# A nanobody on the DNA transformation protein: questions about its interface

The binder covers a face of the target built mostly from helix, with a strand edge beside it. Greasy side chains sit in the middle, and acidic and basic ones surround them. The target is the DNA transformation protein from Gammaproteobacteria; the binder is a nanobody, a single antibody domain that makes contact mainly through three loops, CDR1 to CDR3.

Target sequence: MLHSLNEVDFTERVLQLIPGADRVQLRRMFGGVGLFEHNAMFAIAVNDQLYLKADATTRTEFERRGLERFHYDTNDQSLTLDFYHAPAEVFRHNRDMALWVNRARAAAFRGKTNAANH

Starting nanobody: QVQLQESGGGLEQPGGSLRLSCATSGVILSKYSMGWYRQAPGKQRELVATFSRSGPANYADFVEGRFTISRDNAKNTVYLQMNGLRPEDTAVYYCHAFRINLELLKVLSYWGQGTQVTVSS

A model of the two together, with the target as the first chain:
Amino acid sequence: MLHSLNEVDFTERVLQLIPGADRVQLRRMFGGVGLFEHNAMFAIAVNDQLYLKADATTRTEFERRGLERFHYDTNDQSLTLDFYHAPAEVFRHNRDMALWVNRARAAAFRGKTNAANH
Amino acid sequence: QVQLQESGGGLEQPGGSLRLSCATSGVILSKYSMGWYRQAPGKQRELVATFSRSGPANYADFVEGRFTISRDNAKNTVYLQMNGLRPEDTAVYYCHAFRINLELLKVLSYWGQGTQVTVSS
């Protein structure tokens, strides 16, 4: 079976640029690949684009840059998730990838902790 | 099974050069993304240089054009040419082989034993 070369290549490129890629678990999510750590999804790689988990603490950082929120559309329905397009500099500078991914990891962990408390 | 063996480390003067080699077995280089990472005492391991299996090389900002990653698929060997060495380049350098398998949803990650690079002050 042939997988899309773009999907594999893009997902590997993302994983090579993030710190601690060895600990990432992969799952099929929302038409792409969800990136999980400690069973919390912190990123989505889909259609050659990277989306990062946000929450109330970090959402402003994405919105101030005009980064689009992830939408998952099926037929007549639209589902909006608390994930935002990664800024382009994450692919130009490994420090920026680390900064934004660690932000996303923290947001994902906070979401896991809040769910466990409820 | 998968084995990565680094060589070519050693002691150098500032401004000097070293060439690191990573001999691989159990790995078809054209099917893996390869990289060099380093770890200084008391610091976290950090990316130095990588290339994807489809070709583009990527370098950490601190490399500043001084290092070059390359591969020889016929010899199953990956190289790091290090020029303009500085004392802050002192670290253990690790070879890394990496790929994903999306059918099995697995990250396949393998590390060498490391080779010491020491740049005198």

Both chains are numbered sequentially as shown. All structures and outcomes here are computed, and no experiment has checked whether any change really helps or harms binding.

At the start, the binder's R53 pairs with the target's acidic E12, while its F98, I100, L102, L105 and V107 lie against target residues including V8, L15 and L26. This design is the first incumbent, the one each candidate must beat.

## CDR2 and the middle of CDR3

Q: What does F51H + F98L + L102P do? In the incumbent, F51 grazes the target's Q16, F98 covers E12, L15 and Q16, and L102 reaches E7, V8 and V33.

A: The candidate is more likely to bind, by the model, and becomes the incumbent. L98 keeps E12 and L15, P102 only brushes R28, and H51 touches nothing lasting. Elsewhere, I100 gains L15 and L105 gains R28. Leucine probably suits L15 because it stays greasy with less bulk, but the three mutations are not separated.

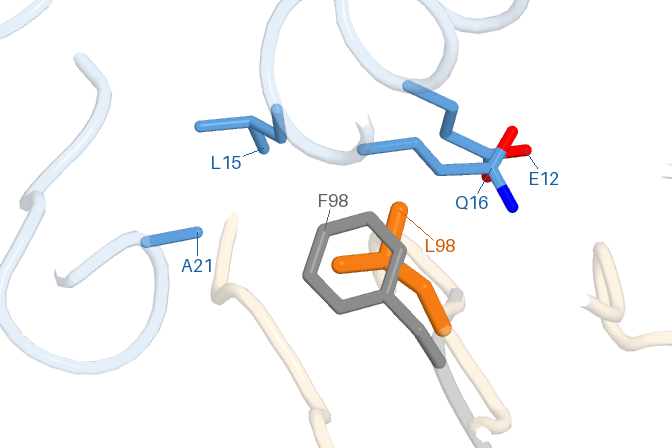
Close-up of F98L near the target's E12, L15, Q16 and A21, with the old side chain gray, the new one orange and target residues blue. Throughout, dashed lines are the polar contacts of just the one model drawn; some don't hold up in repeat predictions, and the text doesn't count them.

Q: What if the same stretch of CDR3 turns aromatic, with L98H + P102W? L98 rests on E12 and L15, and P102 lightly meets R28.

A: This candidate ranks far lower, and the incumbent stays. The model finds no dependable placement for the complex, so there are no new contacts to read. Histidine is more polar than leucine and tryptophan far bulkier than proline; either could be the trouble.

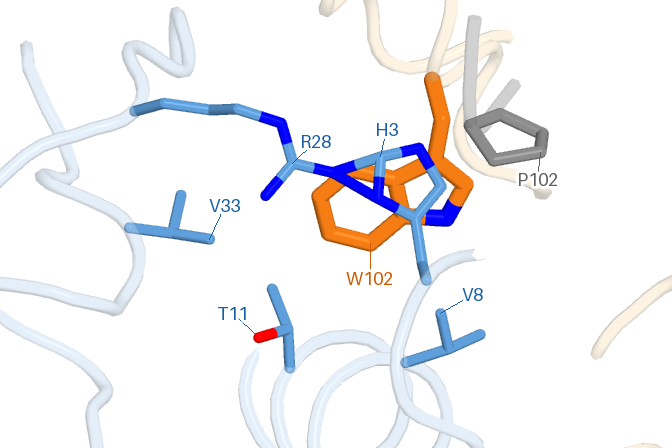
Close-up of P102W with the target's H3, V8, T11, R28 and V33.

## CDR1 and the far end of CDR3

Q: How does S33A + V107R fare? S33 hydrogen-bonds to E12, and V107 sits against L15 and L26.

A: It is predicted to bind better and replaces the incumbent. A33 gives up the bond and lightly touches E12 and Q16, while R107's side chain hydrogen-bonds to the backbone of A21 and V24. N58 and D61 also gain bonds at F91 and N94. The likely gain is from arginine, whose long polar side chain can make bonds valine cannot, though S33A came with it.

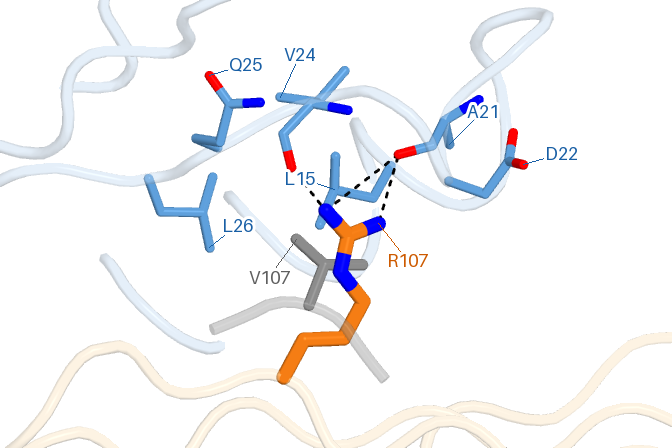
Close-up of V107R with the target's L15, A21, D22, V24, Q25 and L26.

Q: Can larger or charged side chains work here, as in A33Q + T50Y + L98K? A33 makes light contact with E12 and Q16, T50 sits on Q16, and L98 covers E12 and L15.

A: By the model, the candidate is far less likely to bind, so the incumbent remains. Again the predicted complex is too uncertain to show contacts. Lysine places a charge where leucine met greasy L15, and the other two add bulk beside Q16; the result cannot be pinned on one of them.

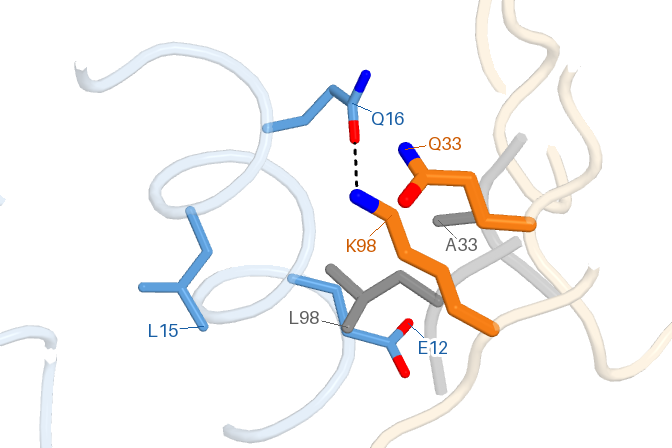
Close-up of L98K and A33Q with the target's E12, L15 and Q16.

## The centre of CDR2 and CDR3

Q: What follows from H51F + I100V? H51 grazes Q16, while I100 lies among V8, T11, E12 and L26 and bonds to E12 through its backbone.

A: The ranking hardly moves, and the incumbent is kept. F51 gains a backbone hydrogen bond to Q16. V100 loses T11 but retains the rest, presumably because valine is a slightly smaller side chain of the same greasy kind.

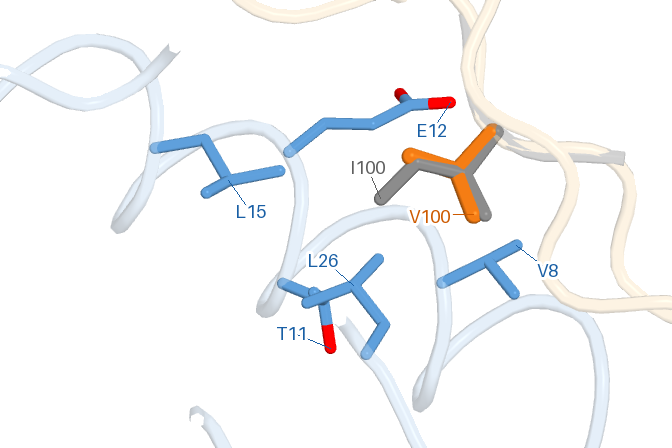
Close-up of I100V with the target's V8, T11, E12, L15 and L26.

Q: And T50E + P102V? T50 rests on Q16; P102 now lies against L5 and V8, with a backbone hydrogen bond to R28.

A: The candidate is predicted to bind far worse, and the incumbent holds its place. No trustworthy arrangement emerges, so contacts cannot explain the drop. Valine is still small and greasy, which makes the new negative charge at 50 the likelier suspect, but the pair was never split.

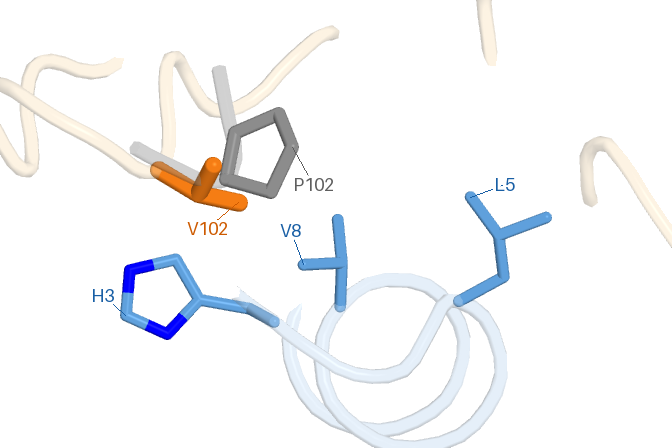
Close-up of P102V with the target's H3, L5 and V8.

Q: Does R53K + P56V + E103R change much? R53 pairs with the acids D9 and E12, P56 skims R13, and E103 skims M1, L2 and R28.

A: It ranks level with the incumbent, which is not replaced. K53 keeps both salt bridges, as its matching positive charge would suggest. V56 loses its slight contact, and R103 keeps only a light one with R28.

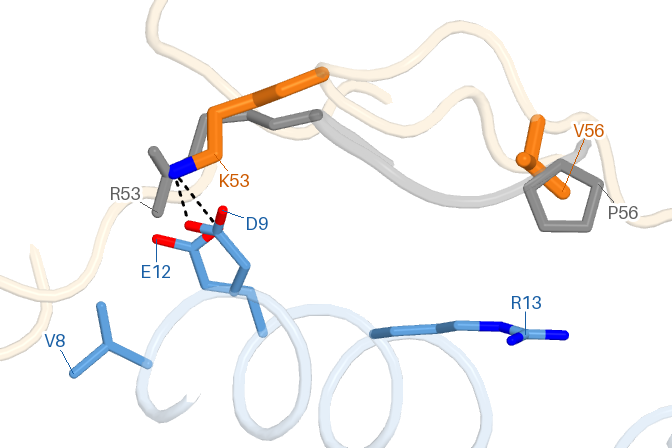
Close-up of R53K and P56V with the target's V8, D9, E12 and R13.

Q: What about S52D + R107Y? S52 lightly touches Q16, and R107 bonds to the backbone of A21 and V24.

A: This one ranks far lower; the incumbent carries on. D52 touches Q16 as lightly as before, and Y107 meets L15 and hydrogen-bonds to D22. The bonds to A21 and V24 vanish, as do those from N58 to F91 and from D61 to N94. Losing so many polar contacts may explain the fall, but either mutation could have set it off.

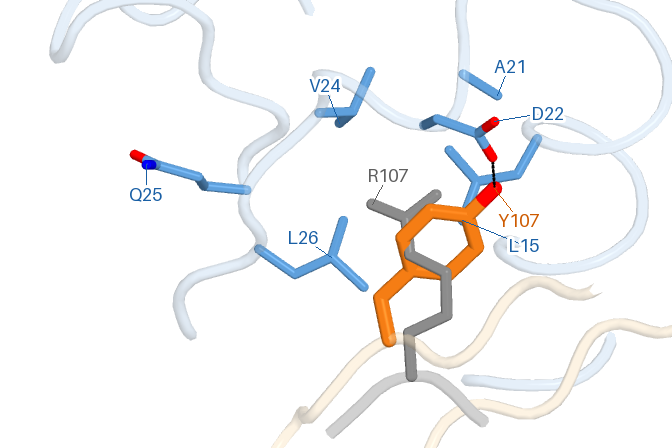
Close-up of R107Y with the target's L15, A21, D22, V24, Q25 and L26.

## Position 51 and the acidic side

Q: Is there anything in H51F + L104T? H51 grazes Q16, and L104 has no lasting contact with the target.

A: The candidate is more likely to bind, by the model, and becomes the incumbent. F51 regains the backbone bond to Q16, while T104 still touches nothing. The contacts do not fully account for the gain, since H51F brought no clear change when paired with I100V.

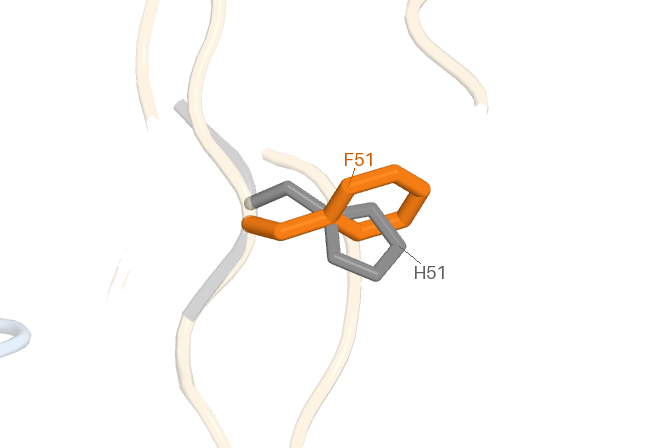
Close-up of H51F, where no target residue is close enough to be drawn.

Q: What does F51H + P102A do? F51 has its backbone bond to Q16, and P102 has L5, V8 and a backbone bond to R28.

A: No real difference is predicted, so the incumbent stays. H51 loses the bond; A102 drops L5 but keeps V8 and R28. Alanine, small and nonpolar, seems able to stand in for proline here.

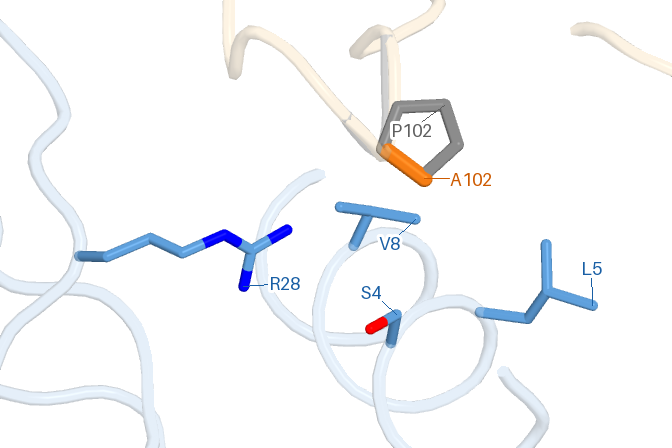
Close-up of P102A with the target's S4, L5, V8 and R28.

Q: How does R53K + S54T compare? R53 pairs with D9 and E12, and S54 brushes D9.

A: The two designs rank about equally, and the incumbent is retained. K53 preserves both salt bridges and T54 the light touch, in line with swaps that preserve charge and polarity.

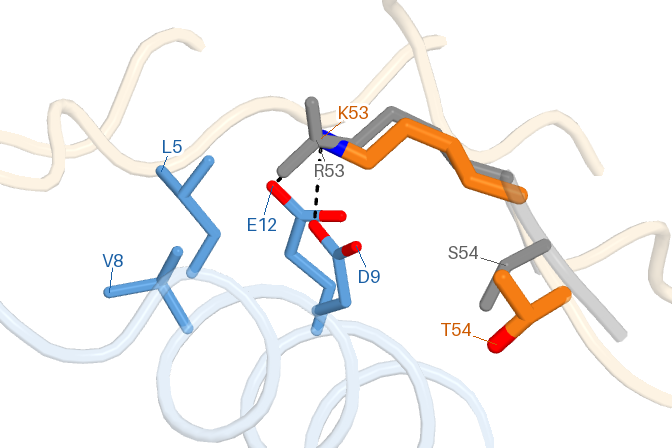
Close-up of R53K and S54T with the target's L5, V8, D9 and E12.

## The strand edge and the F91 side

Q: Can P102Y + L105E make more of the strands? P102 holds L5, V8 and R28, and L105 covers L26, R27, R28 and V33.

A: It is predicted to bind worse, leaving the incumbent in place. Y102 moves to H3, V8 and V33. E105 forms a salt bridge with R28 but leaves L26 and V33, and R53 loses its pairing with D9. Perhaps the new charge pair does not repay the lost greasy contact, though P102Y may share the blame.

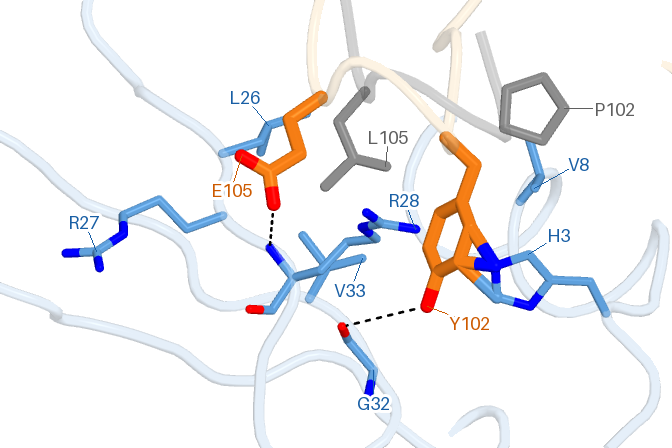
Close-up of P102Y and L105E with the target's H3, V8, L26, R27, R28, G32 and V33.

Q: Would a second positive charge in CDR2 help, as in S54R + I100V? S54 brushes D9, and I100 meets V8, T11, E12 and L26.

A: The candidate comes out even with the incumbent, which remains. R54 pairs with D9 and hydrogen-bonds to N6, while V100 gives up only T11. R53 already pairs with D9, so the extra charge may add little.

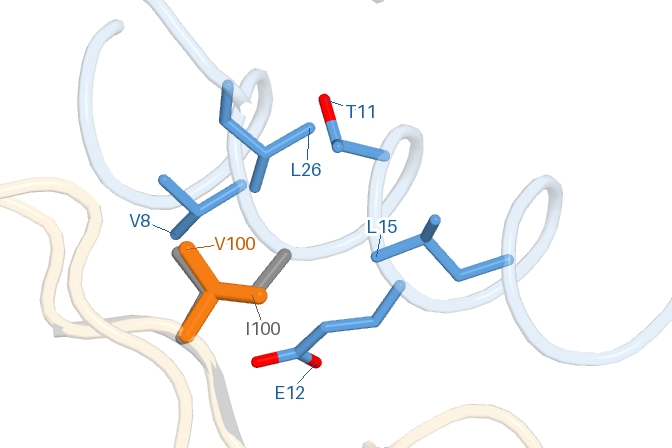
Close-up of I100V with the target's V8, T11, E12, L15 and L26.

Q: What becomes of M34Y + N58Y + I100N? M34 bonds to Q16 through its backbone, N58 bonds to R13 and the backbone of F91 and rests on L17, and I100 fills its greasy site.

A: By the model, it is far less likely to bind, and the incumbent survives. Y34 keeps its bond, and Y58 spreads over L17, F91, R92 and N94. N100 keeps E12 but loses V8, T11 and L26. A polar side chain in that greasy site is a plausible cause, though not an isolated one.

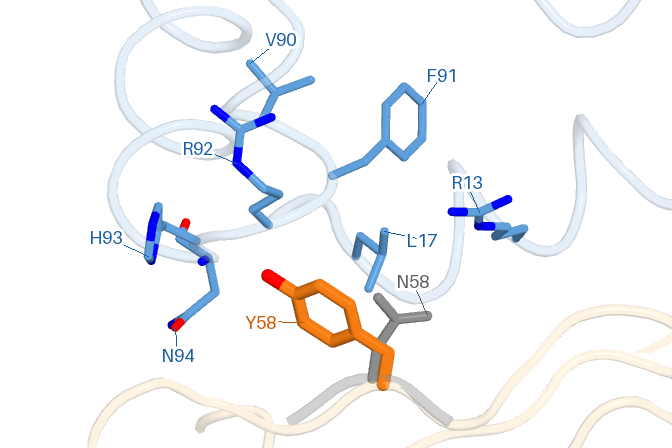
Close-up of N58Y with the target's R13, L17, V90, F91, R92, H93 and N94.

Q: And F51Q + N58D? F51 bonds to Q16 through its backbone, and N58 holds R13, L17 and F91.

A: The prediction shows no clear shift, so the incumbent stands. Q51 merely grazes Q16. D58 loses F91 but forms a salt bridge with R13, an exchange of opposite charges that may balance the loss.

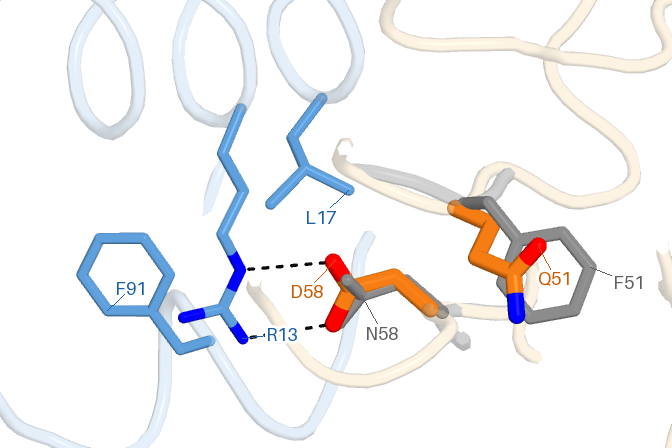
Close-up of N58D and F51Q with the target's R13, L17 and F91.

Q: Finally, what of F51Y + R53K? F51 has the same bond to Q16, and R53 pairs with D9 and E12.

A: It ranks on a par with the incumbent, which is not displaced. Y51 only skims Q16, K53 keeps both salt bridges, and S54 gains a backbone bond to R13. Keeping the positive charge at 53 again appears to be enough.

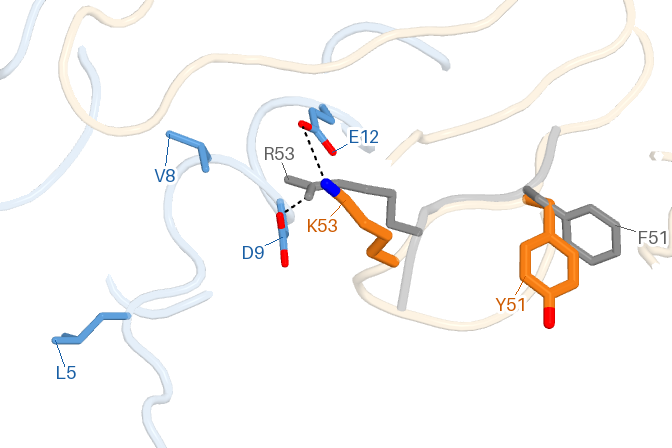
Close-up of R53K and F51Y with the target's L5, V8, D9 and E12.

## What this target wants from a binder

The best design is therefore the incumbent set by H51F + L104T. It differs from the start by S33A, F98L, L102P, L104T and V107R, and is predicted to bind far better.

Final nanobody: QVQLQESGGGLEQPGGSLRLSCATSGVILSKYAMGWYRQAPGKQRELVATFSRSGPANYADFVEGRFTISRDNAKNTVYLQMNGLRPEDTAVYYCHALRINPETLKRLSYWGQGTQVTVSS

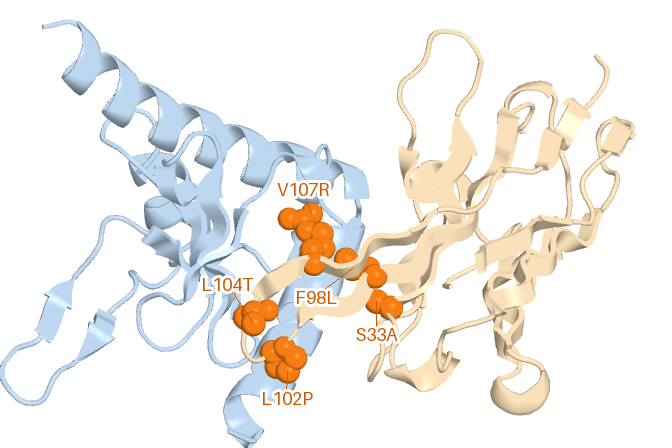
The whole final complex, target pale blue and binder pale orange, with the side chains that differ from the start as orange spheres.

The predictions favor a greasy centre in CDR3. Position 98 suits leucine against L15, and both candidates that put a polar or charged side chain there fall far. Position 100 accepts isoleucine or valine, whereas asparagine appears only in a failing trio. At 102, proline and alanine both serve, while the bulky tryptophan and tyrosine, and also valine, appear only in candidates that rank lower. Leucine at 105 covers the strand edge, and glutamate there came with a loss.

Around that centre, the predictions favor polar partners. Position 53 wants a positive charge for D9 and E12, from either arginine or lysine. Arginine at 107 reaches the backbone of A21 and V24. Asparagine or aspartate at 58 can engage R13. Small residues at 33 and 50 fit beside Q16; larger or charged ones there came only in candidates that fell far, always with other mutations. Position 51 is tolerant.

The things to avoid, then, are polar groups in the greasy centre and bulk beside Q16. Since most mutations arrived together, each of these lessons would be firmer if tested one change at a time.